Redesigning a nanobody against MazF

The target is the mRNA interferase MazF from Hyphomicrobiales: MGRLEVRRGDVVLMVGPSDLGRPRPGIVVQADAFNDDLSTIFICPLTSDLQDQLPLRPIIEVTPDNGLRLTSQIMTDKMVALRRDRIRGVIGHVDADTAEHLDRALLVVLGLAR

The binder is a nanobody, numbered sequentially along its chain, and it starts as: ELQLVESGGGLVQAGGSLTVSCAASGRLSDLVDLGWSRQAPGKERELVAGIILDDFKEYADTVKGRFTISRDNAKNTLYLQMNSLKPEDTAMYYCAADREWGEGDEFDYWGQGTQVTVSG

The two are predicted to dock like this:
């Protein structure tokens, strides 16, 4: 009965702190180096209700390795810190292109972009 | 438009078992989120069991170990097997589904429900 291990860029099914227990996809954005030190994991939820929210909500398309069935947006504007028991499973991992776009979006939403 | 029709409800004695079914008018394999919710008179609707992306099943703590959700894609039917039934399981049971996951918590499609009554 080991602890679920996650890495930055994993696509997970997670239950948000205010959700009614329905798991939904999200992307782990916490740096791997902190996973043993922190009791929570930073995650950006996904939505398939696509809106014109660039650069805050980069598009993630279905790929063979990411576990998604629908083109989605990464909601960097709704990042949450979740306890590990709210992460129900790892369903995939983002590709390098998606990771690059996500990094840029995080810089923008956190006010770190020039 | 996706339609969901529940069946199989009825009266059962405490400790008994019952399976309710939900027939879908479209392919279940096209849906990303499937679930059963229940509502007793005067109470709020509560999620009982769900299947996400075919393989991930979740259960409310109140039914875990007693209820099993399953699906048959060939028959486009979702099932809820209910064992060790208790009077507090008495409720209208609703099938629900989404084709996509949005920002809200409510399912997009709902059936009309099937009544399960557990007598003590």
């Amino acid at each position: 009965m080991g602890r679920l291990e996650v890495r930055r860029g994993d696509v997970v099914l997670m239950v948000g702190p205010s959700d009614l227990g329905r798991p939904r996809p999200g992307i782990v954005v916490q740096a791997d180096a902190f996973n043993d030190d922190l009791s929570t994991i930073f995650i950006c939820p996904l939505t398939s209700d696509l809106q014109d929210q660039l650069p805050l909500r980069p598009i993630i398309e279905v790929t063979p390795d990411n576990g998604l069935r629908l083109t989605s947006q990464i909601m960097t504007d709704k990042m949450v810190a979740l306890r590990r028991d709210r992460i129900r499973g790892v369903i995939g991992h983002v590709d390098a292109d998606t990771a690059e776009h996500l990094d840029r979006a995080l810089l923008v939403v956190l006010g770190l972009a020039r | 438009e996706l339609q969901l029709v529940e069946s199989g409800g009825g009266l059962v004695q405490a400790g008994g078992s019952l399976t309710v079914s939900c027939a879908a008018s479209g392919r279940l394999s096209d849906l990303v989120d499937l679930g059963w919710s229940r509502q007793a008179p005067g109470k709020e609707r509560e999620l009982v069991a769900g299947i996400i992306l075919d393989d991930f099943k979740e259960y409310a703590d109140t039914v875990k170990g007693r209820f099993t959700i399953s699906r048959d894609n060939a028959k486009n039917t979702l099932y809820l097997q209910m064992n060790s039934l208790k009077p507090e399981d008495t409720a209208m049971y609703y099938c629900a589904a989404d084709r996509e996951w949005g920002e809200g918590d409510e399912f997009d499609y709902w059936g009309q429900g099937t009544q399960v009554t557990v007598s003590g």

All structures and effects on binding described here are computed predictions, not measurements.

The first candidate is Asp54Leu in CDR2, where the aspartate forms a salt bridge with the target's Arg69. The replacement is predicted to hurt binding badly, and the starting design stays. No reliable bound structure emerges. Leucine is close to aspartate in size but has no charge, so the lost pairing with arginine is a likely cause.

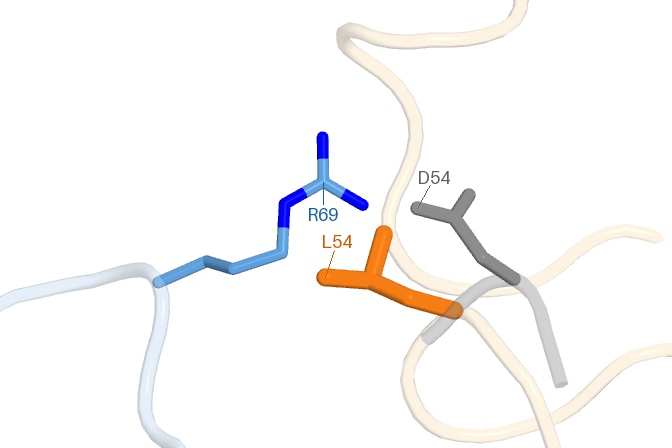
Asp54Leu laid onto the earlier pose, with the old side chain in gray, the new one in orange and the target's Arg69 in blue. In every panel, a dashed line is a polar contact in that particular model; the text goes by what most predictions agree on, which may be fewer bonds.

The next candidate combines Leu34Val and Leu53Ile. Leu34 in CDR1 has no steady contact with MazF, while Leu53 in CDR2 rests against the target's Arg69. The prediction suggests essentially unchanged binding, and neither replacement is kept. Ile53 still lies against Arg69, and the binder's Asp54 now does too. Swapping similar hydrophobic side chains probably leaves the fit much as it was.

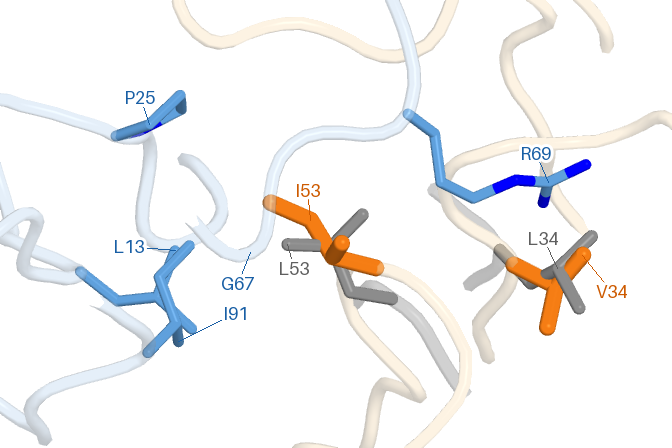
Leu53Ile and Leu34Val, with the target's Leu13, Pro25 and Arg69.

Val32Thr changes a CDR1 residue that leans on the target's Leu70. Predicted affinity sinks below that of the best design so far, so valine stays. The variant cannot be placed on MazF with confidence. Threonine has nearly the shape of valine but trades a methyl for a hydroxyl, which may sit poorly against leucine without a hydrogen-bonding partner.

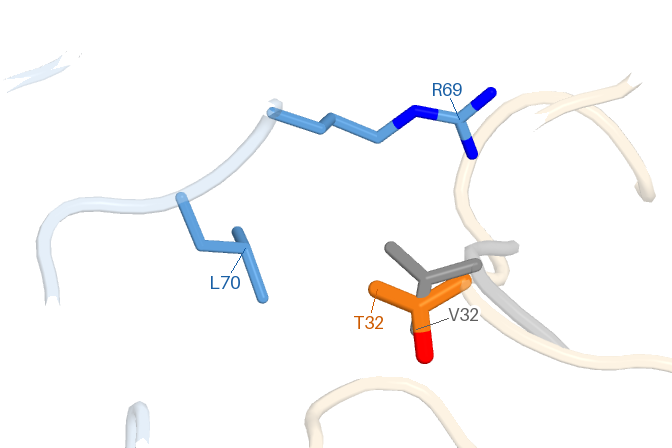
Val32Thr beside the target's Arg69 and Leu70.

Ser29Glu in CDR1 comes together with Asp105Tyr in CDR3. Ser29 makes a backbone hydrogen bond to the target's Arg69. Asp105 makes one to the target's Arg22 and lies near the like charge of its Asp19. By computation, the pair should lower affinity, and it is dropped. Removing a possible repulsion is evidently not enough here, but without a dependable structure neither replacement can be singled out.

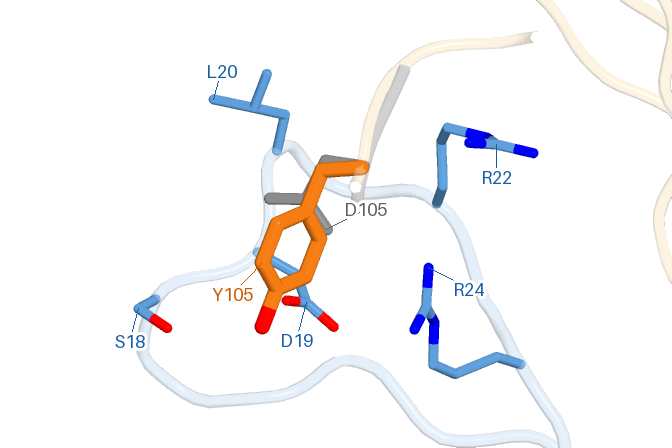
Asp105Tyr laid onto the earlier pose, near the target's Asp19, Arg22 and Arg24.

Val32Glu and Glu100His replace the valine against the target's Leu70 and a CDR3 glutamate that only grazes the target's Ser48 and Leu70. They leave the modelled hold about as it was, and are not carried forward. Glu32 keeps the Leu70 contact and forms a salt bridge with the target's Arg69, while His100 settles against Ser48. The binder's Leu31, however, loses its backbone hydrogen bond to Arg69, so gains and losses may cancel.

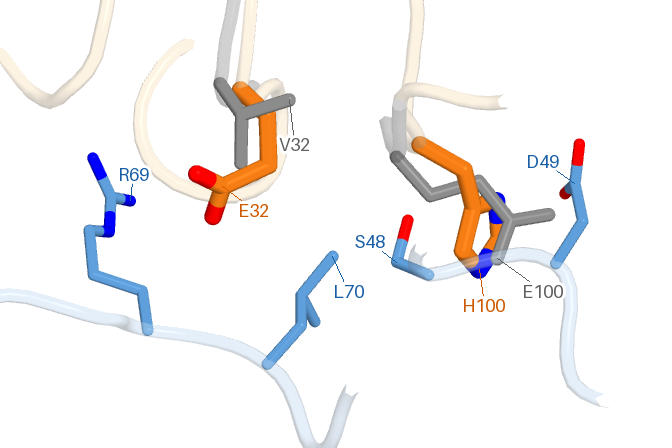
Glu100His and Val32Glu, with the target's Ser48, Arg69 and Leu70.

Asp98Glu and Glu103Tyr alter two acids in CDR3. Asp98 pairs with the target's Arg22, while Glu103 bridges the target's Arg57 and Lys78 and touches its Met75. Together they are predicted to hurt binding, and both are discarded. The bound arrangement is uncertain. Tyrosine cannot supply the charge for those salt bridges, though lengthening the acid at 98 could also contribute.

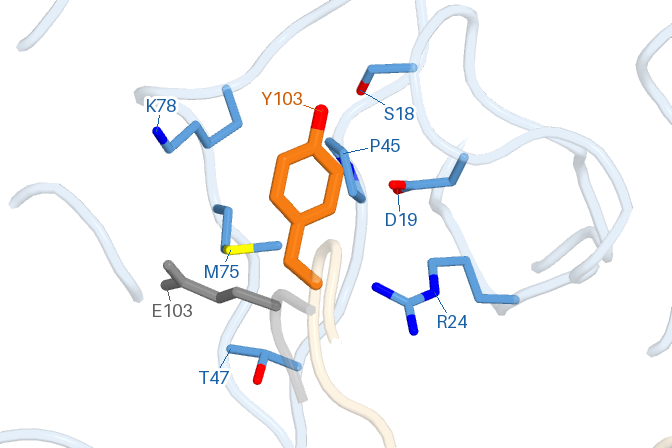
Glu103Tyr among the target's Arg24, Thr47, Met75 and Lys78.

Trp101Asn shrinks a CDR3 residue that lies against the target's Pro25, Thr47 and Leu68 and makes backbone hydrogen bonds with its Ser48. The calculation suggests better binding, making this the best design so far. Asn101 retains the Ser48 bonds and the Pro25 contact. Elsewhere, the binder's Glu44, Ile52 and Asp54 gain packing against the target's Leu20, Arg22 and Arg69, respectively, while its Leu53 leaves Arg69. The benefit may come from this resettling more than from asparagine itself.

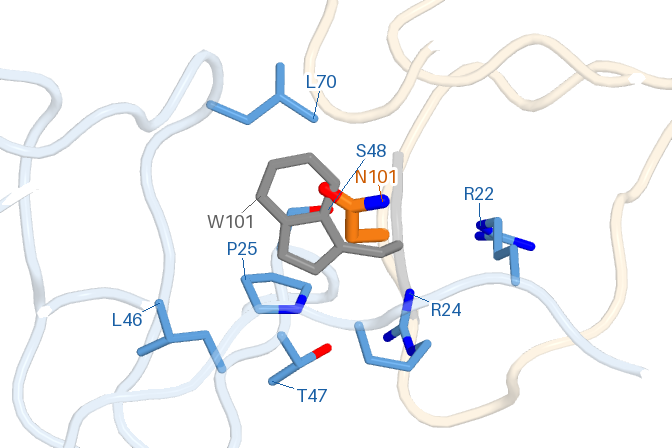
Trp101Asn beside the target's Pro25, Thr47 and Ser48.

Gly102Trp changes the next residue in the loop, which makes a backbone hydrogen bond to the target's Arg24. Expected affinity falls far below that of the best design so far, and glycine remains. No trustworthy complex is obtained. Glycine fits tight spaces and unusual backbone turns, and a large ring system probably cannot be accommodated here.

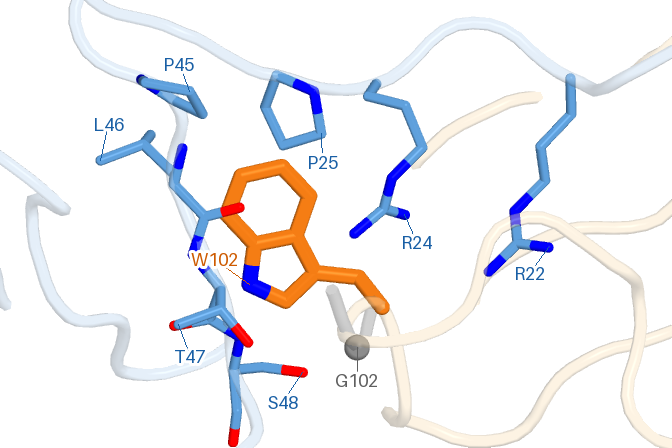
Gly102Trp laid onto the earlier pose, among the target's Arg24, Pro25 and Thr47.

Asp98Asn, Asn101Ile and Gly102Gln arrive together. On the target, Asp98 pairs with Arg22, Asn101 engages Pro25 and Ser48, and Gly102 bonds to Arg24. In the model, the set should lower affinity sharply, so it is rejected. The nanobody finds no well-defined position. Lost charge at 98, branching at 101 and crowding at 102 are all plausible causes that this candidate cannot separate.

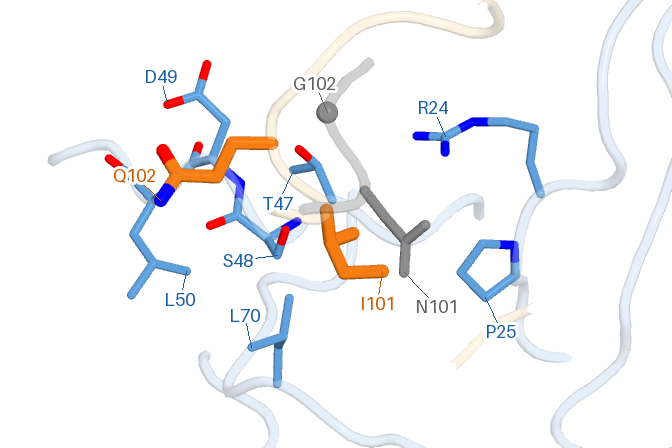
Asn101Ile and Gly102Gln laid onto the earlier pose, with the target's Arg24, Pro25 and Ser48.

Asn101Gln adds one carbon to the residue that touches the target's Pro25 and bonds with its Ser48. This leaves the predicted grip about the same, and asparagine is retained. Glutamine makes the same contacts, probably because bonds made through the backbone tolerate a modest change in side-chain length.

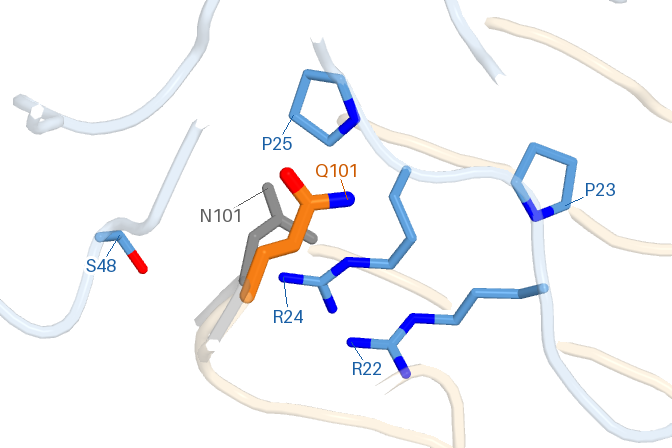
Asn101Gln near the target's Arg24, Pro25 and Ser48.

Gly104His adds a side chain where glycine makes a backbone hydrogen bond to the target's Arg24. It is computed to neither help nor hurt binding, so glycine stays. His104 loses that bond and only brushes the target's Arg22 and Arg24. The ring seems to find room without adding anything useful, a reminder that glycines in one loop can differ in what they tolerate.

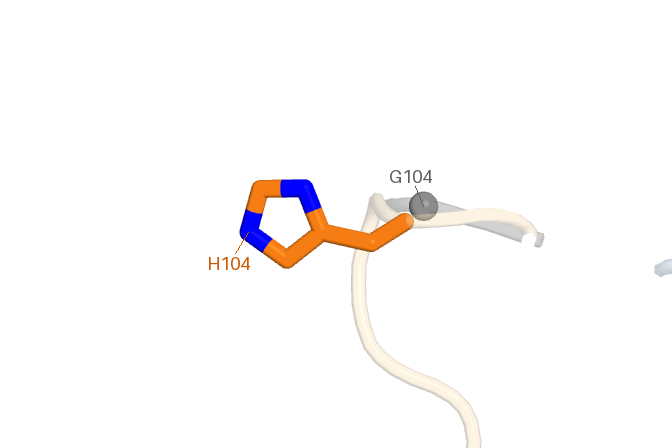
Gly104His, with no target residue close enough to be drawn.

Asp54Gly, Gly102Ser and Glu103Asp form the next candidate. On the target, Asp54 pairs with Arg69, Gly102 bonds to Arg24, and Glu103 bridges Arg57 and Lys78. Modelling suggests poorer binding, and none is kept. Gly54 hardly reaches Arg69, while Ser102 preserves the backbone bond. The shorter Asp103 keeps Lys78 but pairs with Arg24 in place of Arg57. The missing Arg69 salt bridge would fit the result of Asp54Leu, although the other replacements may share the blame.

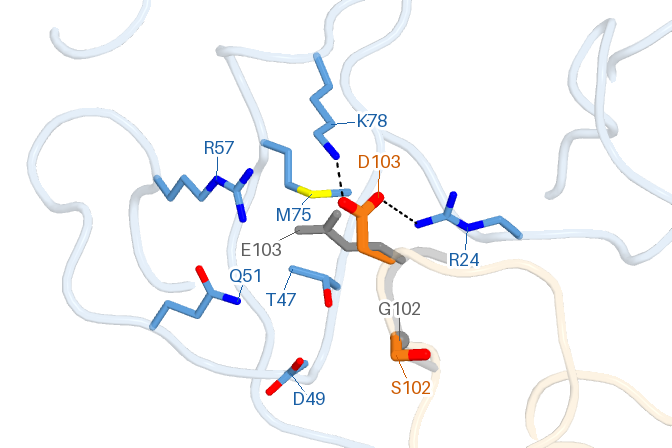
Glu103Asp and Gly102Ser, with the target's Arg24, Arg57 and Lys78.

Glu100Arg and Asn101His change two neighbours. Glu100 at this stage makes a backbone hydrogen bond to the target's Arg22, and Asn101 engages the target's Pro25 and Ser48. Predicted affinity rises, and this becomes the best design so far. Arg100 forms a salt bridge with the target's Asp49, which glutamate would tend to repel. His101 keeps the Ser48 bonds, spreads across the target's Pro25, Leu46, Thr47 and Ser48, and hydrogen bonds to its Ser72. Both the matched charge and the broader packing could contribute.

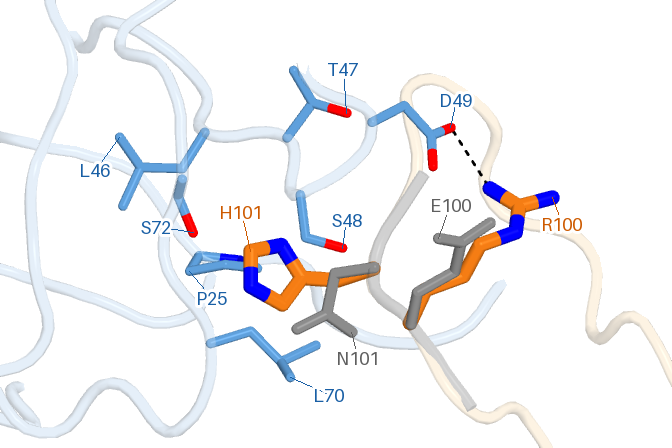
Asn101His and Glu100Arg, with the target's Pro25, Ser48, Asp49 and Ser72.

His101Asn keeps Arg100 but replaces the ring that lies along the target's Pro25 and Leu46 to Ser48 and reaches its Ser72. By calculation this should lower affinity, so histidine stays. Asparagine holds on to only the Pro25 contact and the Ser48 bonds. Because nothing else changes, histidine itself matters alongside Arg100, probably through its wider reach.

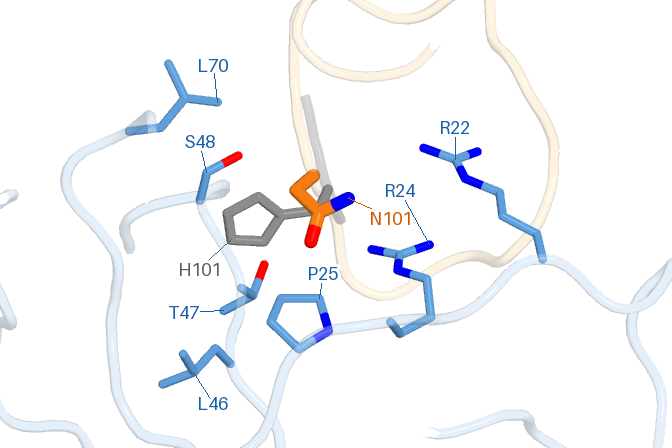
His101Asn beside the target's Pro25, Leu46, Thr47 and Ser48.

Asp33Tyr replaces a CDR1 acid that rests against the target's Arg22 and forms a salt bridge with it. It leaves the predicted hold looser and is not adopted. Tyr33 still touches Arg22, without the charge pairing. Some backbone bonds appear elsewhere, but the binder's Leu53, Asp54 and Arg100 lose packing. The bulky ring may fit awkwardly, so the lost charge need not be the cause.

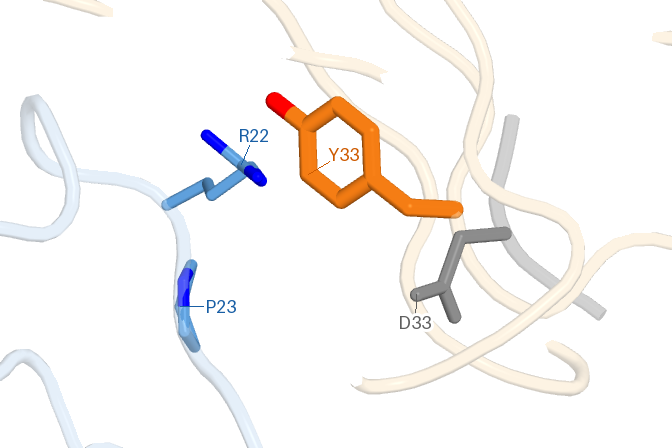
Asp33Tyr next to the target's Arg22 and Pro23.

Leu34Ile and His101Trp change a residue with no steady target contact and the histidine that spans the target's Pro25, Leu46 to Ser48, and Ser72. The pair is predicted to neither help nor hurt binding, and is set aside. On the target, Trp101 lies against Arg24 and Pro25 and makes backbone bonds with Thr47 and Ser48, but gives up Ser72, apparently an even trade. Tryptophan fares worse than asparagine in the starting design, so the preference at 101 seems to depend on its surroundings.

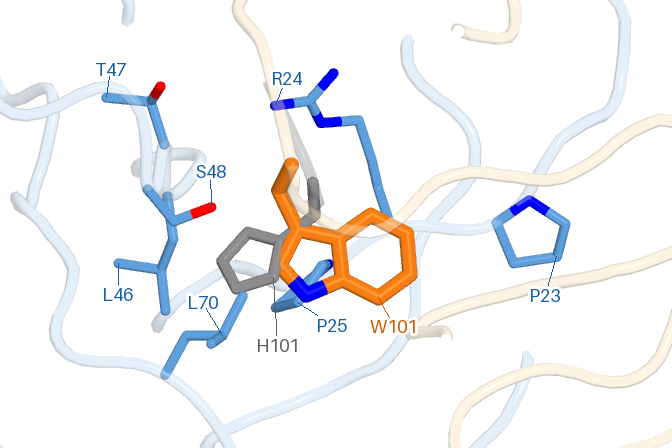
His101Trp among the target's Arg24, Pro25, Thr47 and Ser48.

Asp33Ala now joins Leu34Ile and His101Trp, so the acid paired with the target's Arg22 changes along with the same leucine and histidine. The prediction suggests better binding, and all three are kept. Neither Ala33 nor Ile34 steadily touches MazF, but Trp101 now reaches Arg22 as well, and the binder's Asp105 gains a salt bridge with the target's Arg24. Only Asp33Ala distinguishes this candidate from the previous one, so it earns the credit in this setting. Alanine and tyrosine both remove the charge, yet their outcomes are opposite, which suggests that a small residue leaves room for CDR3 to settle around Arg22.

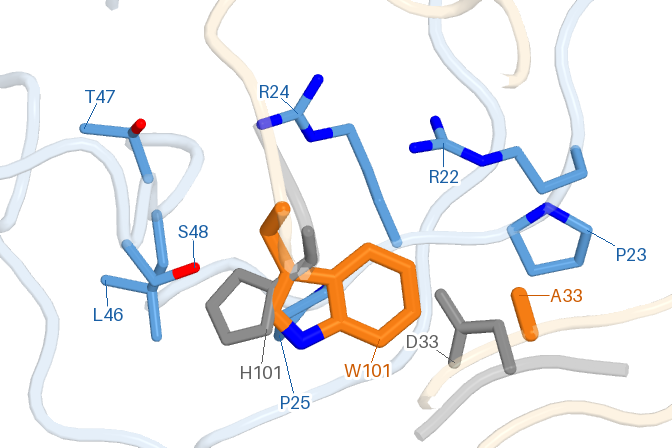
His101Trp and Asp33Ala, with the target's Arg22, Arg24, Pro25 and Ser48.

That candidate is the best design overall and is predicted to bind far better than the start. It differs by Asp33Ala, Leu34Ile and Glu100Arg, with position 101 back at tryptophan.

Its sequence is: ELQLVESGGGLVQAGGSLTVSCAASGRLSDLVAIGWSRQAPGKERELVAGIILDDFKEYADTVKGRFTISRDNAKNTLYLQMNSLKPEDTAMYYCAADRRWGEGDEFDYWGQGTQVTVSG

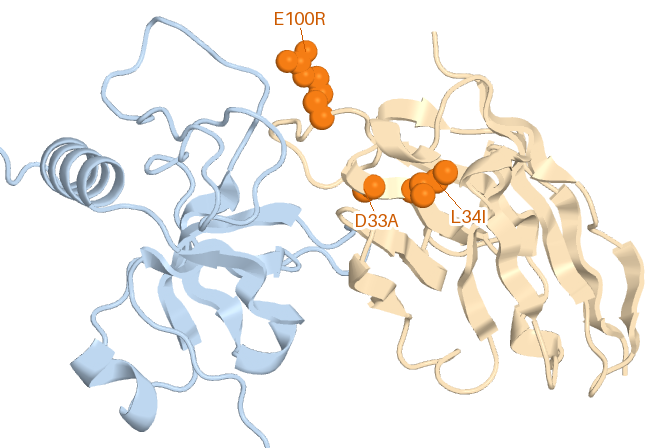
The whole final complex, with MazF in pale blue, the nanobody in pale orange and the side chains that differ from the start as orange spheres.

The predictions favor a binder that meets this largely basic surface with well-placed acids: Asp54 for the target's Arg69, Asp98 for its Arg22, Glu103 for its Arg57 and Lys78, and Asp105 for its Arg24. The evidence is clearest for Asp54, since the others change only in combinations. Opposite the target's Asp49, a positive residue at 100 appears to suit, though its effect is never isolated. Valine at 32 fits against the target's Leu70. The binder's Ile52 and Phe56 cover the target's Leu13, and its Glu58 pairs with the target's Arg88, but these three are untested.

In CDR3, the predictions favor preserving the backbone bonds to the target's Ser48 and Arg24, with glycine at 102 and, alongside Arg100, histidine or tryptophan at 101. With that tryptophan, a small residue at 33 is preferred even at the cost of a salt bridge. They argue against bulk at 33 or 102, threonine at 32, and removing the negative charge at 54.